# Side-chain changes in a minibinder against dihydrofolate reductase

The target is dihydrofolate reductase from Rhodobacterales.

Target sequence: MDQSGAHFTLTVATSRNGLIARATDDAPQTWASPEEQALFFRDVEAADWAIMGRNTHLAADKPTRRRIIFSSRTNGWQRPTQLWRDPTALTPDDLAQQVKHLRPLQNGLILGGTRVHDWFLKHNAIHRVHLTIEPVTFVNGLPVFTDQSGSDPLSIFTDRGFRVLSQTMLNDTGTQYFELAS

Starting binder sequence: DEELDKEILALFIKLHAMIMDMEDMVKSGDAKKNRKEFEKKAKDFKKLLKEYAKKVAEKAASGDDDEYVDVLKEIVKNFLKFYISAKLYLNS

In silico complex, binder last:
């Protein structure tokens, strides 16, 4: 099976004001709706590999899930399914090559945080977005992208050329769900 | 058991490095020039894979989660796919 040309989906939950976390150690499970969590686990199960930062990994340490963890301090396989790498000199194709003998990377799932999102954006490697907007507003928090302007979660993506494929209201409390494509 | 987990990881790291090395040999053309060396590396990989499988079976028998069994299955499948393709190329 050809492992080149991996397809990456960004799955992200935001507040109404475009923030993905209240602080570095804040996990979405503490504020995300049950409906978002169900879709998140669907995306995890469909993915060959999830890619995330150190803080995201440690906040929900799952020792048997296939993960690539971005870190400047830890490098190499720390578990048979968990590869830690400094992404600075790497490309998405490099990631695919490094994991292919365990599981070919065809469907990659991009998880948090902000700097991981920045890396995939820089490489033009975000092909789909699964955006959940929760009916909450954070006073302070972490952005979707370091250089994001404005606070509207949908505009953060559509201003970057992503187009809306679908929109769904997930529950009676106002959780909105969008699928976008690059 | 933390010690068994460390042993499994150490064997995995060796297996992964060996298959990457064999793939590099094929891509560079060295495997075609040095067919006996390539086949020796493949034989050594199979021996190490057997050792890895024994440790995975030991972990599974202790009643722990058997996700290591799923990892082992993927390694075997992907190695066979690589090796068969490499042999067809080297024989052409």
């Amino acid at each position: 099976m050809d492992q080149s040309g991996a397809h990456f989906t960004l799955t992200v939950a935001t507040s109404r004001n475009g923030l993905i976390a209240r602080a570095t150690d804040d996990a979405p499970q503490t504020w995300a709706s049950p409906e978002e969590q169900a879709l998140f686990f669907r995306d995890v199960e469909a993915a060959d590999w999830a890619i995330m930062g150190r803080n995201t990994h440690l906040a929900a340490d799952k020792p048997t899930r296939r993960r690539i963890i971005f870190s400047s301090r830890t490098n190499g396989w720390q578990r048979p399914t968990q590869l830690w790498r400094d992404p600075t000199a790497l490309t998405p194709d490099d990631l695919a090559q490094q994991v292919k003998h365990l599981r070919p990377l065809q469907n990659g799932l991009i998880l948090g945080g902000t700097r991981v999102h920045d890396w995939f954006l820089k490489h033009n490697a975000i092909h789909r977005v699964h955006l959940t907007i929760e009916p909450v507003t954070f006073v302070n928090g972490l952005p979707v992208f370091t250089d994001q302007s404005g606070s509207d979660p949908l505009s953060i993506f559509t201003d970057r050329g992503f187009r809306v494929l679908s929109q769904t209201m997930l529950n009676d409390t106002g959780t909105q769900y969008f699928e976008l494509a690059s | 058991d933390e010690e068994l987990d460390k042993e499994i990881l150490a064997l995995f790291i060796k297996l992964h490095a060996m298959i990457m090395d064999m793939e590099d040999m094929v891509k560079s053309g060295d495997a075609k020039k040095n067919r006996k060396e390539f086949e020796k590396k493949a034989k050594d990989f199979k021996k190490l894979l057997k050792e890895y499988a024994k440790k995975v079976a030991e972990k599974a028998a202790s009643g722990d989660d058997d996700e290591y069994v799923d990892v082992l299955k993927e390694i075997v499948k992907n190695f066979l796919k690589f090796y068969i393709s490499a042999k067809l190329y080297l024989n052409s």

All structures here are computed, and every effect on binding is a prediction drawn from them, not a measurement.

## Binder helices 2 and 3

The first step changes binder Lys81 to Val in helix 3, and predicted affinity decreases. The lysine has no lasting contact with the target, and the variant cannot be placed reliably, so the contacts do not explain the loss.

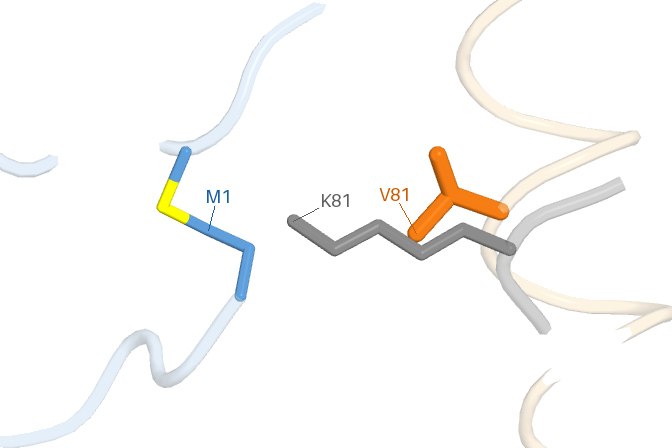
Lys81 to Val with target Met1, showing the old side chain in gray, the new one in orange and the target in blue. Throughout, dashed lines are the polar contacts of just the one model drawn; the discussion ignores those that don't recur across predictions.

Changing Ser62 to Ala in helix 2 leaves predicted affinity about the same. The serine does not consistently reach the target, and the variant's binding position is uncertain. The change is not kept.

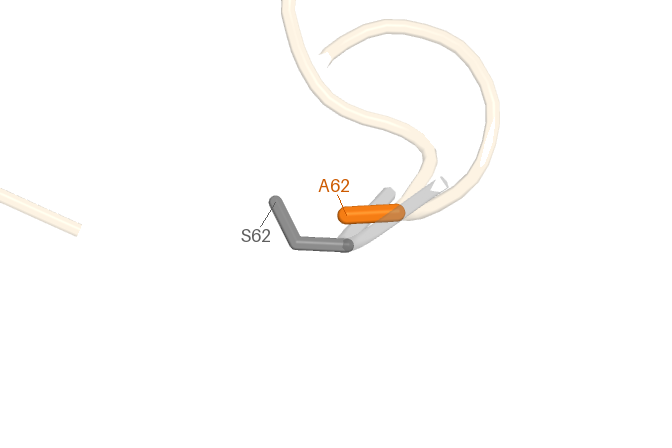
Ser62 to Ala, with no target residue near enough to draw.

The next step combines Ala42 to Met in helix 2 with Val71 to Met and Glu74 to Tyr in helix 3, and is predicted to be damaging. Binder Ala42 has no regular partner, but Val71 rests against target Leu102, and Glu74 forms a salt bridge with target Arg103. Tyrosine removes that charge pairing and methionine may crowd the leucine, though the complex is uncertain and no single change can be blamed.

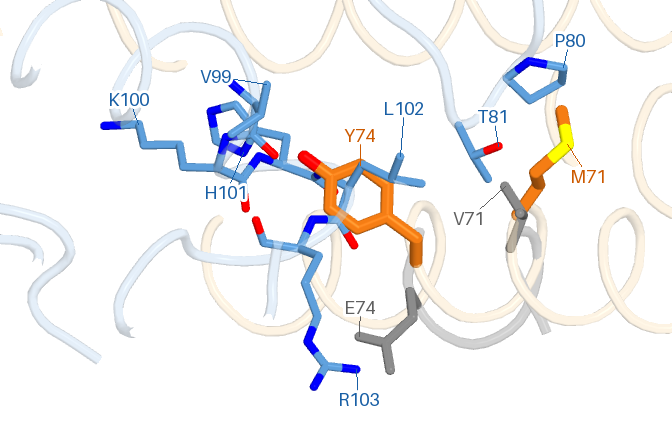
Glu74 to Tyr and Val71 to Met, overlaid on the earlier design's pose, with target residues including Pro80, Leu102 and Arg103.

## Around target Trp77 and Arg103

Predicted affinity decreases on changing Phe12 to Leu in helix 1. The binder's phenyl ring lies against target Trp77 and Pro80, whereas the variant has no dependable placement. Leucine is also hydrophobic, so the loss suggests that these target rings favor a broad, flat partner.

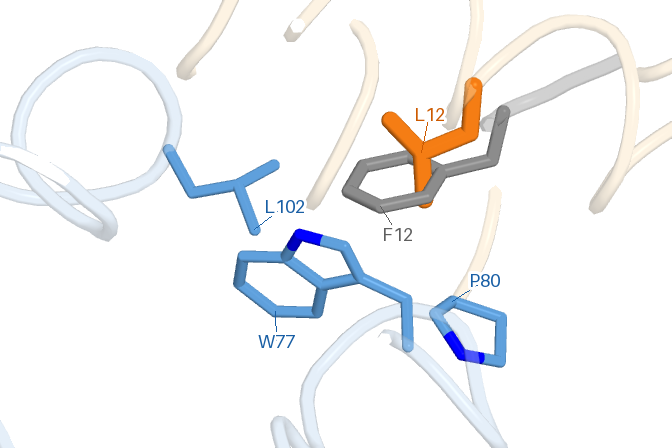
Phe12 to Leu with target Trp77, Pro80 and Leu102.

In helix 3, Glu74 to Arg is predicted to be damaging. It replaces the acidic partner of target Arg103 with another positive charge. Repulsion in place of a salt bridge is a plausible cause, although the variant's contacts cannot be established.

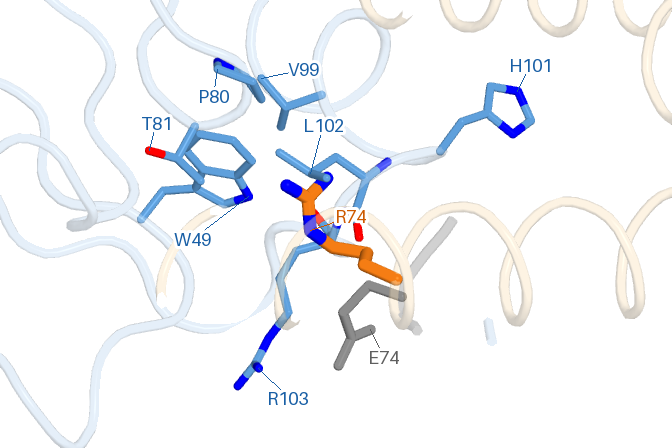
Glu74 to Arg, overlaid on the earlier design's pose, with target residues including His101, Leu102 and Arg103.

Ile13 to Met in helix 1 also decreases predicted affinity. The isoleucine only grazes target Trp77, and the variant's complex is uncertain, so the contacts offer little explanation. The starting sequence remains the best design so far.

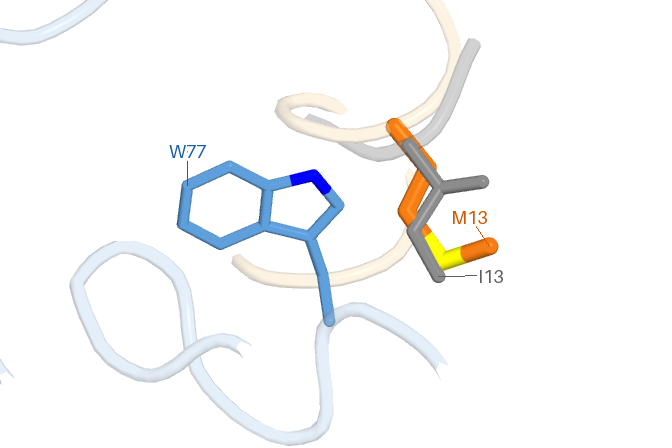
Ile13 to Met with target Trp77.

## The target helix from Gln97 to Leu102

With Glu23 to Asp in helix 1, predicted affinity increases greatly. The glutamate forms a salt bridge with target Lys100 and a hydrogen bond to target His101. Aspartate keeps the salt bridge and rests against the histidine, while binder Asn78 loses its hydrogen bond to that histidine's backbone. An acid shorter by one methylene may let the helices fit together more comfortably without giving up the charge pair. The change is carried forward.

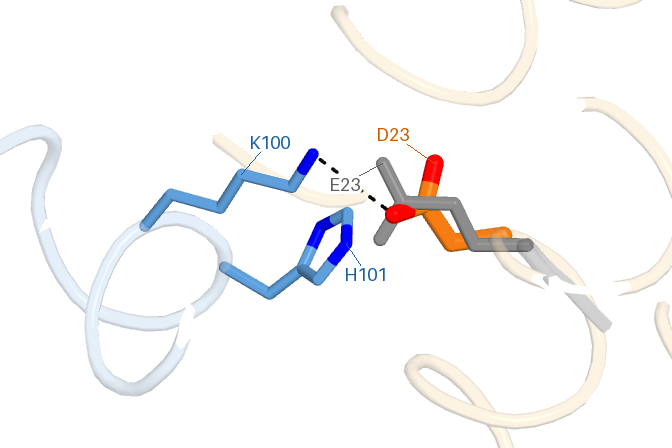
Glu23 to Asp with target Lys100 and His101.

One turn away, Met20 to Ile is predicted to be severely damaging. The methionine makes only glancing contact with target Gln97 and His101, and the variant cannot be positioned with confidence. Isoleucine branches near the backbone and may fit less easily than flexible methionine, but such light contacts do not account for so large a loss.

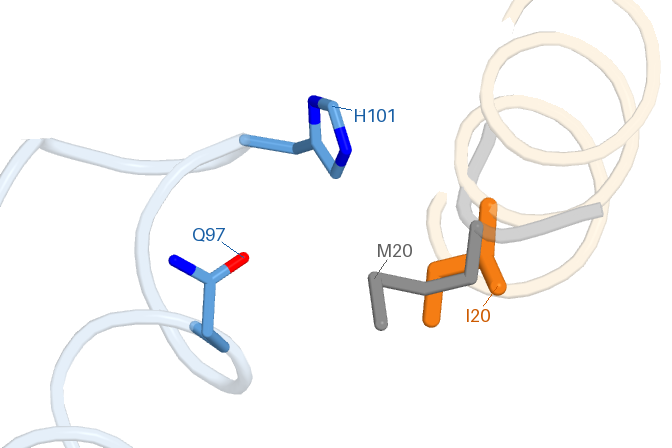
Met20 to Ile with target Gln97 and His101.

Changing Asn78 to Ala in helix 3 brings a large increase in predicted affinity. The asparagine lies against target His101 and hydrogen-bonds to the backbone of target Leu102, whereas alanine merely brushes them. Elsewhere, binder Tyr68 moves from target Pro80 to Pro63 and Thr64, and binder Val71 also reaches that threonine. A small, helix-favoring residue may let helix 3 settle in a way that outweighs the lost hydrogen bond. The best design so far now carries Asp23 and Ala78.

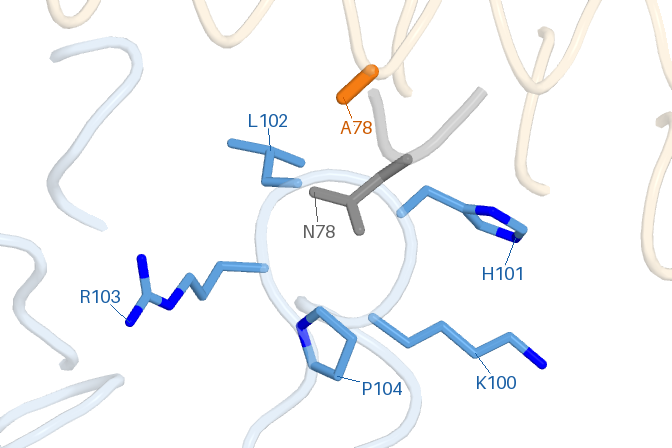
Asn78 to Ala with target residues Lys100 through Pro104.

Together, Asp23 to Trp, Tyr68 to Val and Phe79 to Asn decrease predicted affinity sharply. Beforehand, binder Asp23 pairs with target Lys100 and by now also hydrogen-bonds to target His101. In helix 3, Tyr68 meets target Pro63 and Thr64, and Phe79 meets target Leu102. Losing the charge and both helix 3 rings could weaken all these sites, but the variant has no reliable placement and the effects cannot be separated.

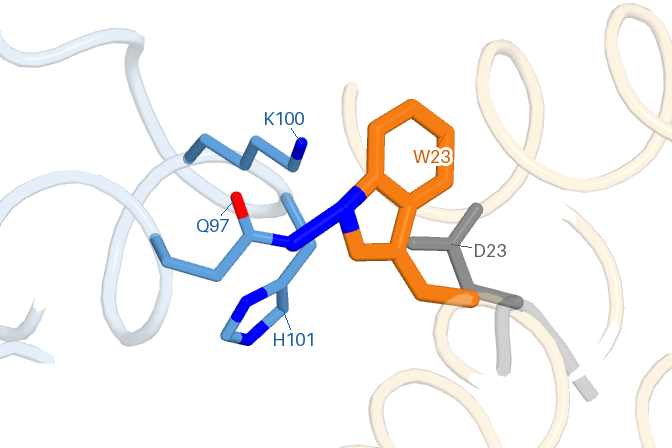
Asp23 to Trp with target Gln97, Lys100 and His101.

## The target loops and the rim of the interface

Leu9 to Ala in helix 1 is predicted to be highly damaging. The leucine lies along target Trp77, Gln78 and Arg79, while alanine keeps no lasting contact. A methyl group appears too short to reach this loop, so trimming here probably just removes useful packing.

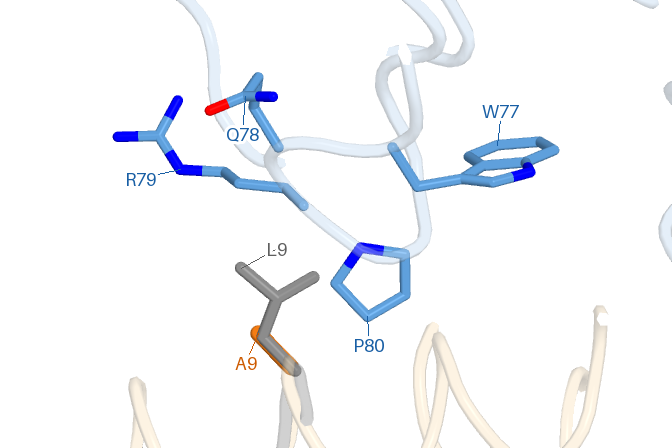
Leu9 to Ala with target Trp77, Gln78, Arg79 and Pro80.

Predicted affinity decreases when Met20 to Leu, Lys50 to Ile and Ala78 to Asn are combined. Binder Leu20 loses the methionine's light contact with target Gln97, Gln98 and His101, and position 50 in helix 2 engages the target in neither form. Asn78 lies against target Leu102 and regains the hydrogen bond to its backbone, while binder Leu9 gains target Pro80. The earlier single change at position 78 makes asparagine a likely contributor, though this step does not isolate it.

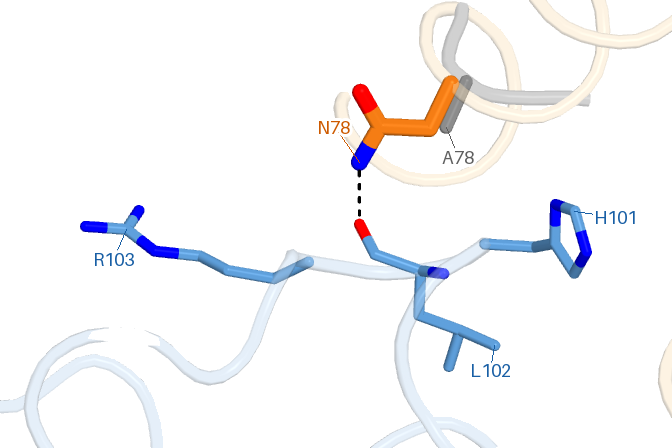
Ala78 to Asn with target His101, Leu102 and Arg103.

Glu67 to Leu in helix 3 is predicted to be tolerated, with no clear gain. The glutamate sits against target Thr64, which leucine only skims, and binder Leu9 loses contact with target Trp77. The charge at position 67 seems dispensable, but the change is not kept.

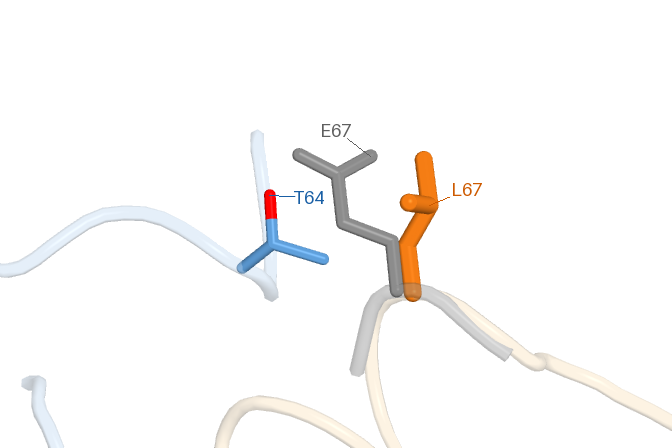
Glu67 to Leu with target Thr64.

Predicted affinity is essentially unchanged by Lys46 to Leu in helix 2. This fits a position where neither side chain has a lasting target partner, although binder Leu9 picks up contact with target Pro80. The best design so far keeps Lys46.

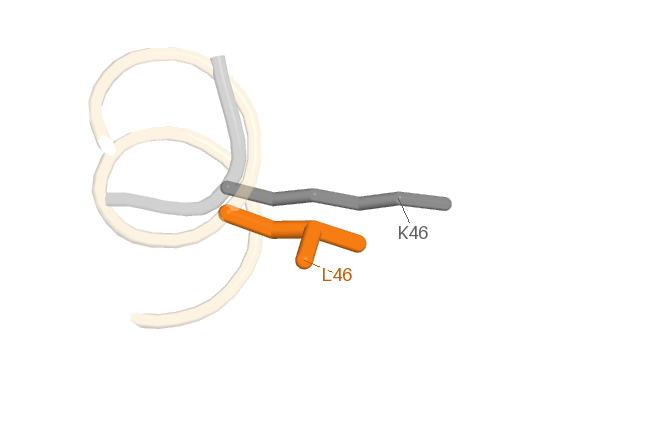
Lys46 to Leu, with no target residue within drawing range.

A step combining Ile19 to Val in helix 1 with Asp66 to Pro and Tyr68 to Trp in helix 3 is predicted to be advantageous. Valine preserves the contact with target His101, and neither residue at position 66 engages the target. Tryptophan keeps the tyrosine's contacts with target Pro63 and Thr64 and extends to Pro80 and Thr81. Binder His16 and Ala78 now rest against target Leu102, and binder Leu9 trades target Trp77 for Pro80. The larger ring may help by bridging the target loops, but its contribution is not isolated. All three changes are carried forward.

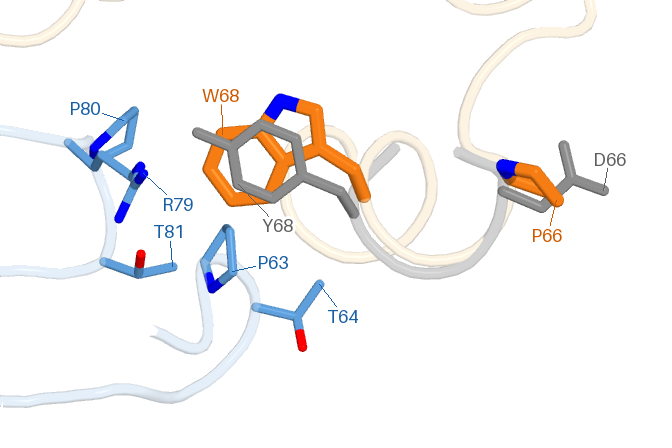
Tyr68 to Trp and Asp66 to Pro with target Pro63, Thr64, Arg79, Pro80 and Thr81.

Changing Glu67 to Val has little effect on predicted affinity. In this background the glutamate both touches and hydrogen-bonds to target Thr64, and valine keeps only the packing. Binder Val71 loses that threonine, while binder Leu9 regains target Trp77. Taken with the leucine variant, this suggests that polarity at position 67 adds little. Glu67 is retained.

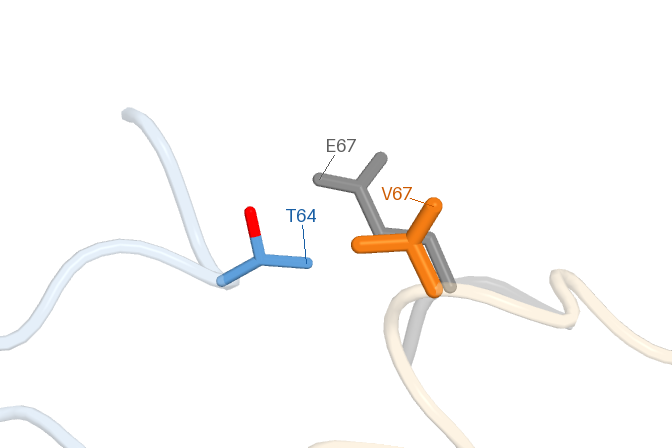
Glu67 to Val with target Thr64.

## The whole interface

The best design overall carries Ile19 to Val, Glu23 to Asp, Asp66 to Pro, Tyr68 to Trp and Asn78 to Ala. Its predicted affinity is far higher than that of the starting binder, and its interface is modeled with confidence.

Final binder sequence: DEELDKEILALFIKLHAMVMDMDDMVKSGDAKKNRKEFEKKAKDFKKLLKEYAKKVAEKAASGDDPEWVDVLKEIVKAFLKFYISAKLYLNS

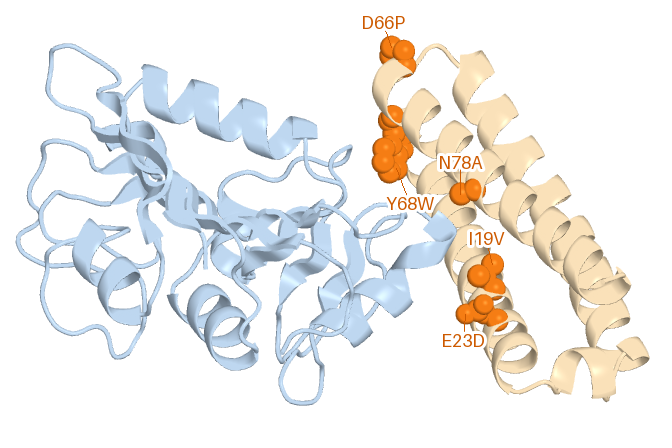
The final complex, with the target in pale blue, the binder in pale orange and side chains that differ from the start as orange spheres.

The predictions favor a largely hydrophobic face on binder helices 1 and 3. Against the target loop from Trp77 to Thr81, they prefer leucine's reach at binder position 9 and an aromatic ring at 12. Binder Trp68 links that loop to target Pro63 and Thr64, though its benefit is seen only alongside Val19 and Pro66. Binder His16 hydrogen-bonds to target Trp77 and the Gln98 backbone, and binder Leu72 and Ile75 cover target Pro80, but these positions are never varied.

Along the target helix, the large predicted gains come from smaller side chains: a short acid at binder position 23, facing target Lys100 and His101, and alanine at 78, beside target Leu102. Binder Val19 and Phe82 add nonpolar contact with the histidine, and Phe79 with the leucine.

The predictions argue against shortening binder Leu9, removing the ring of Phe12, or restoring Asn78 for the sake of its hydrogen bond. They also disfavor arginine at binder position 74, methionine at 13, isoleucine at 20 and valine at 81, so even positions with little target contact call for care. The changes tried at binder positions 46, 62 and 67 are predicted to be tolerated but bring no clear advantage.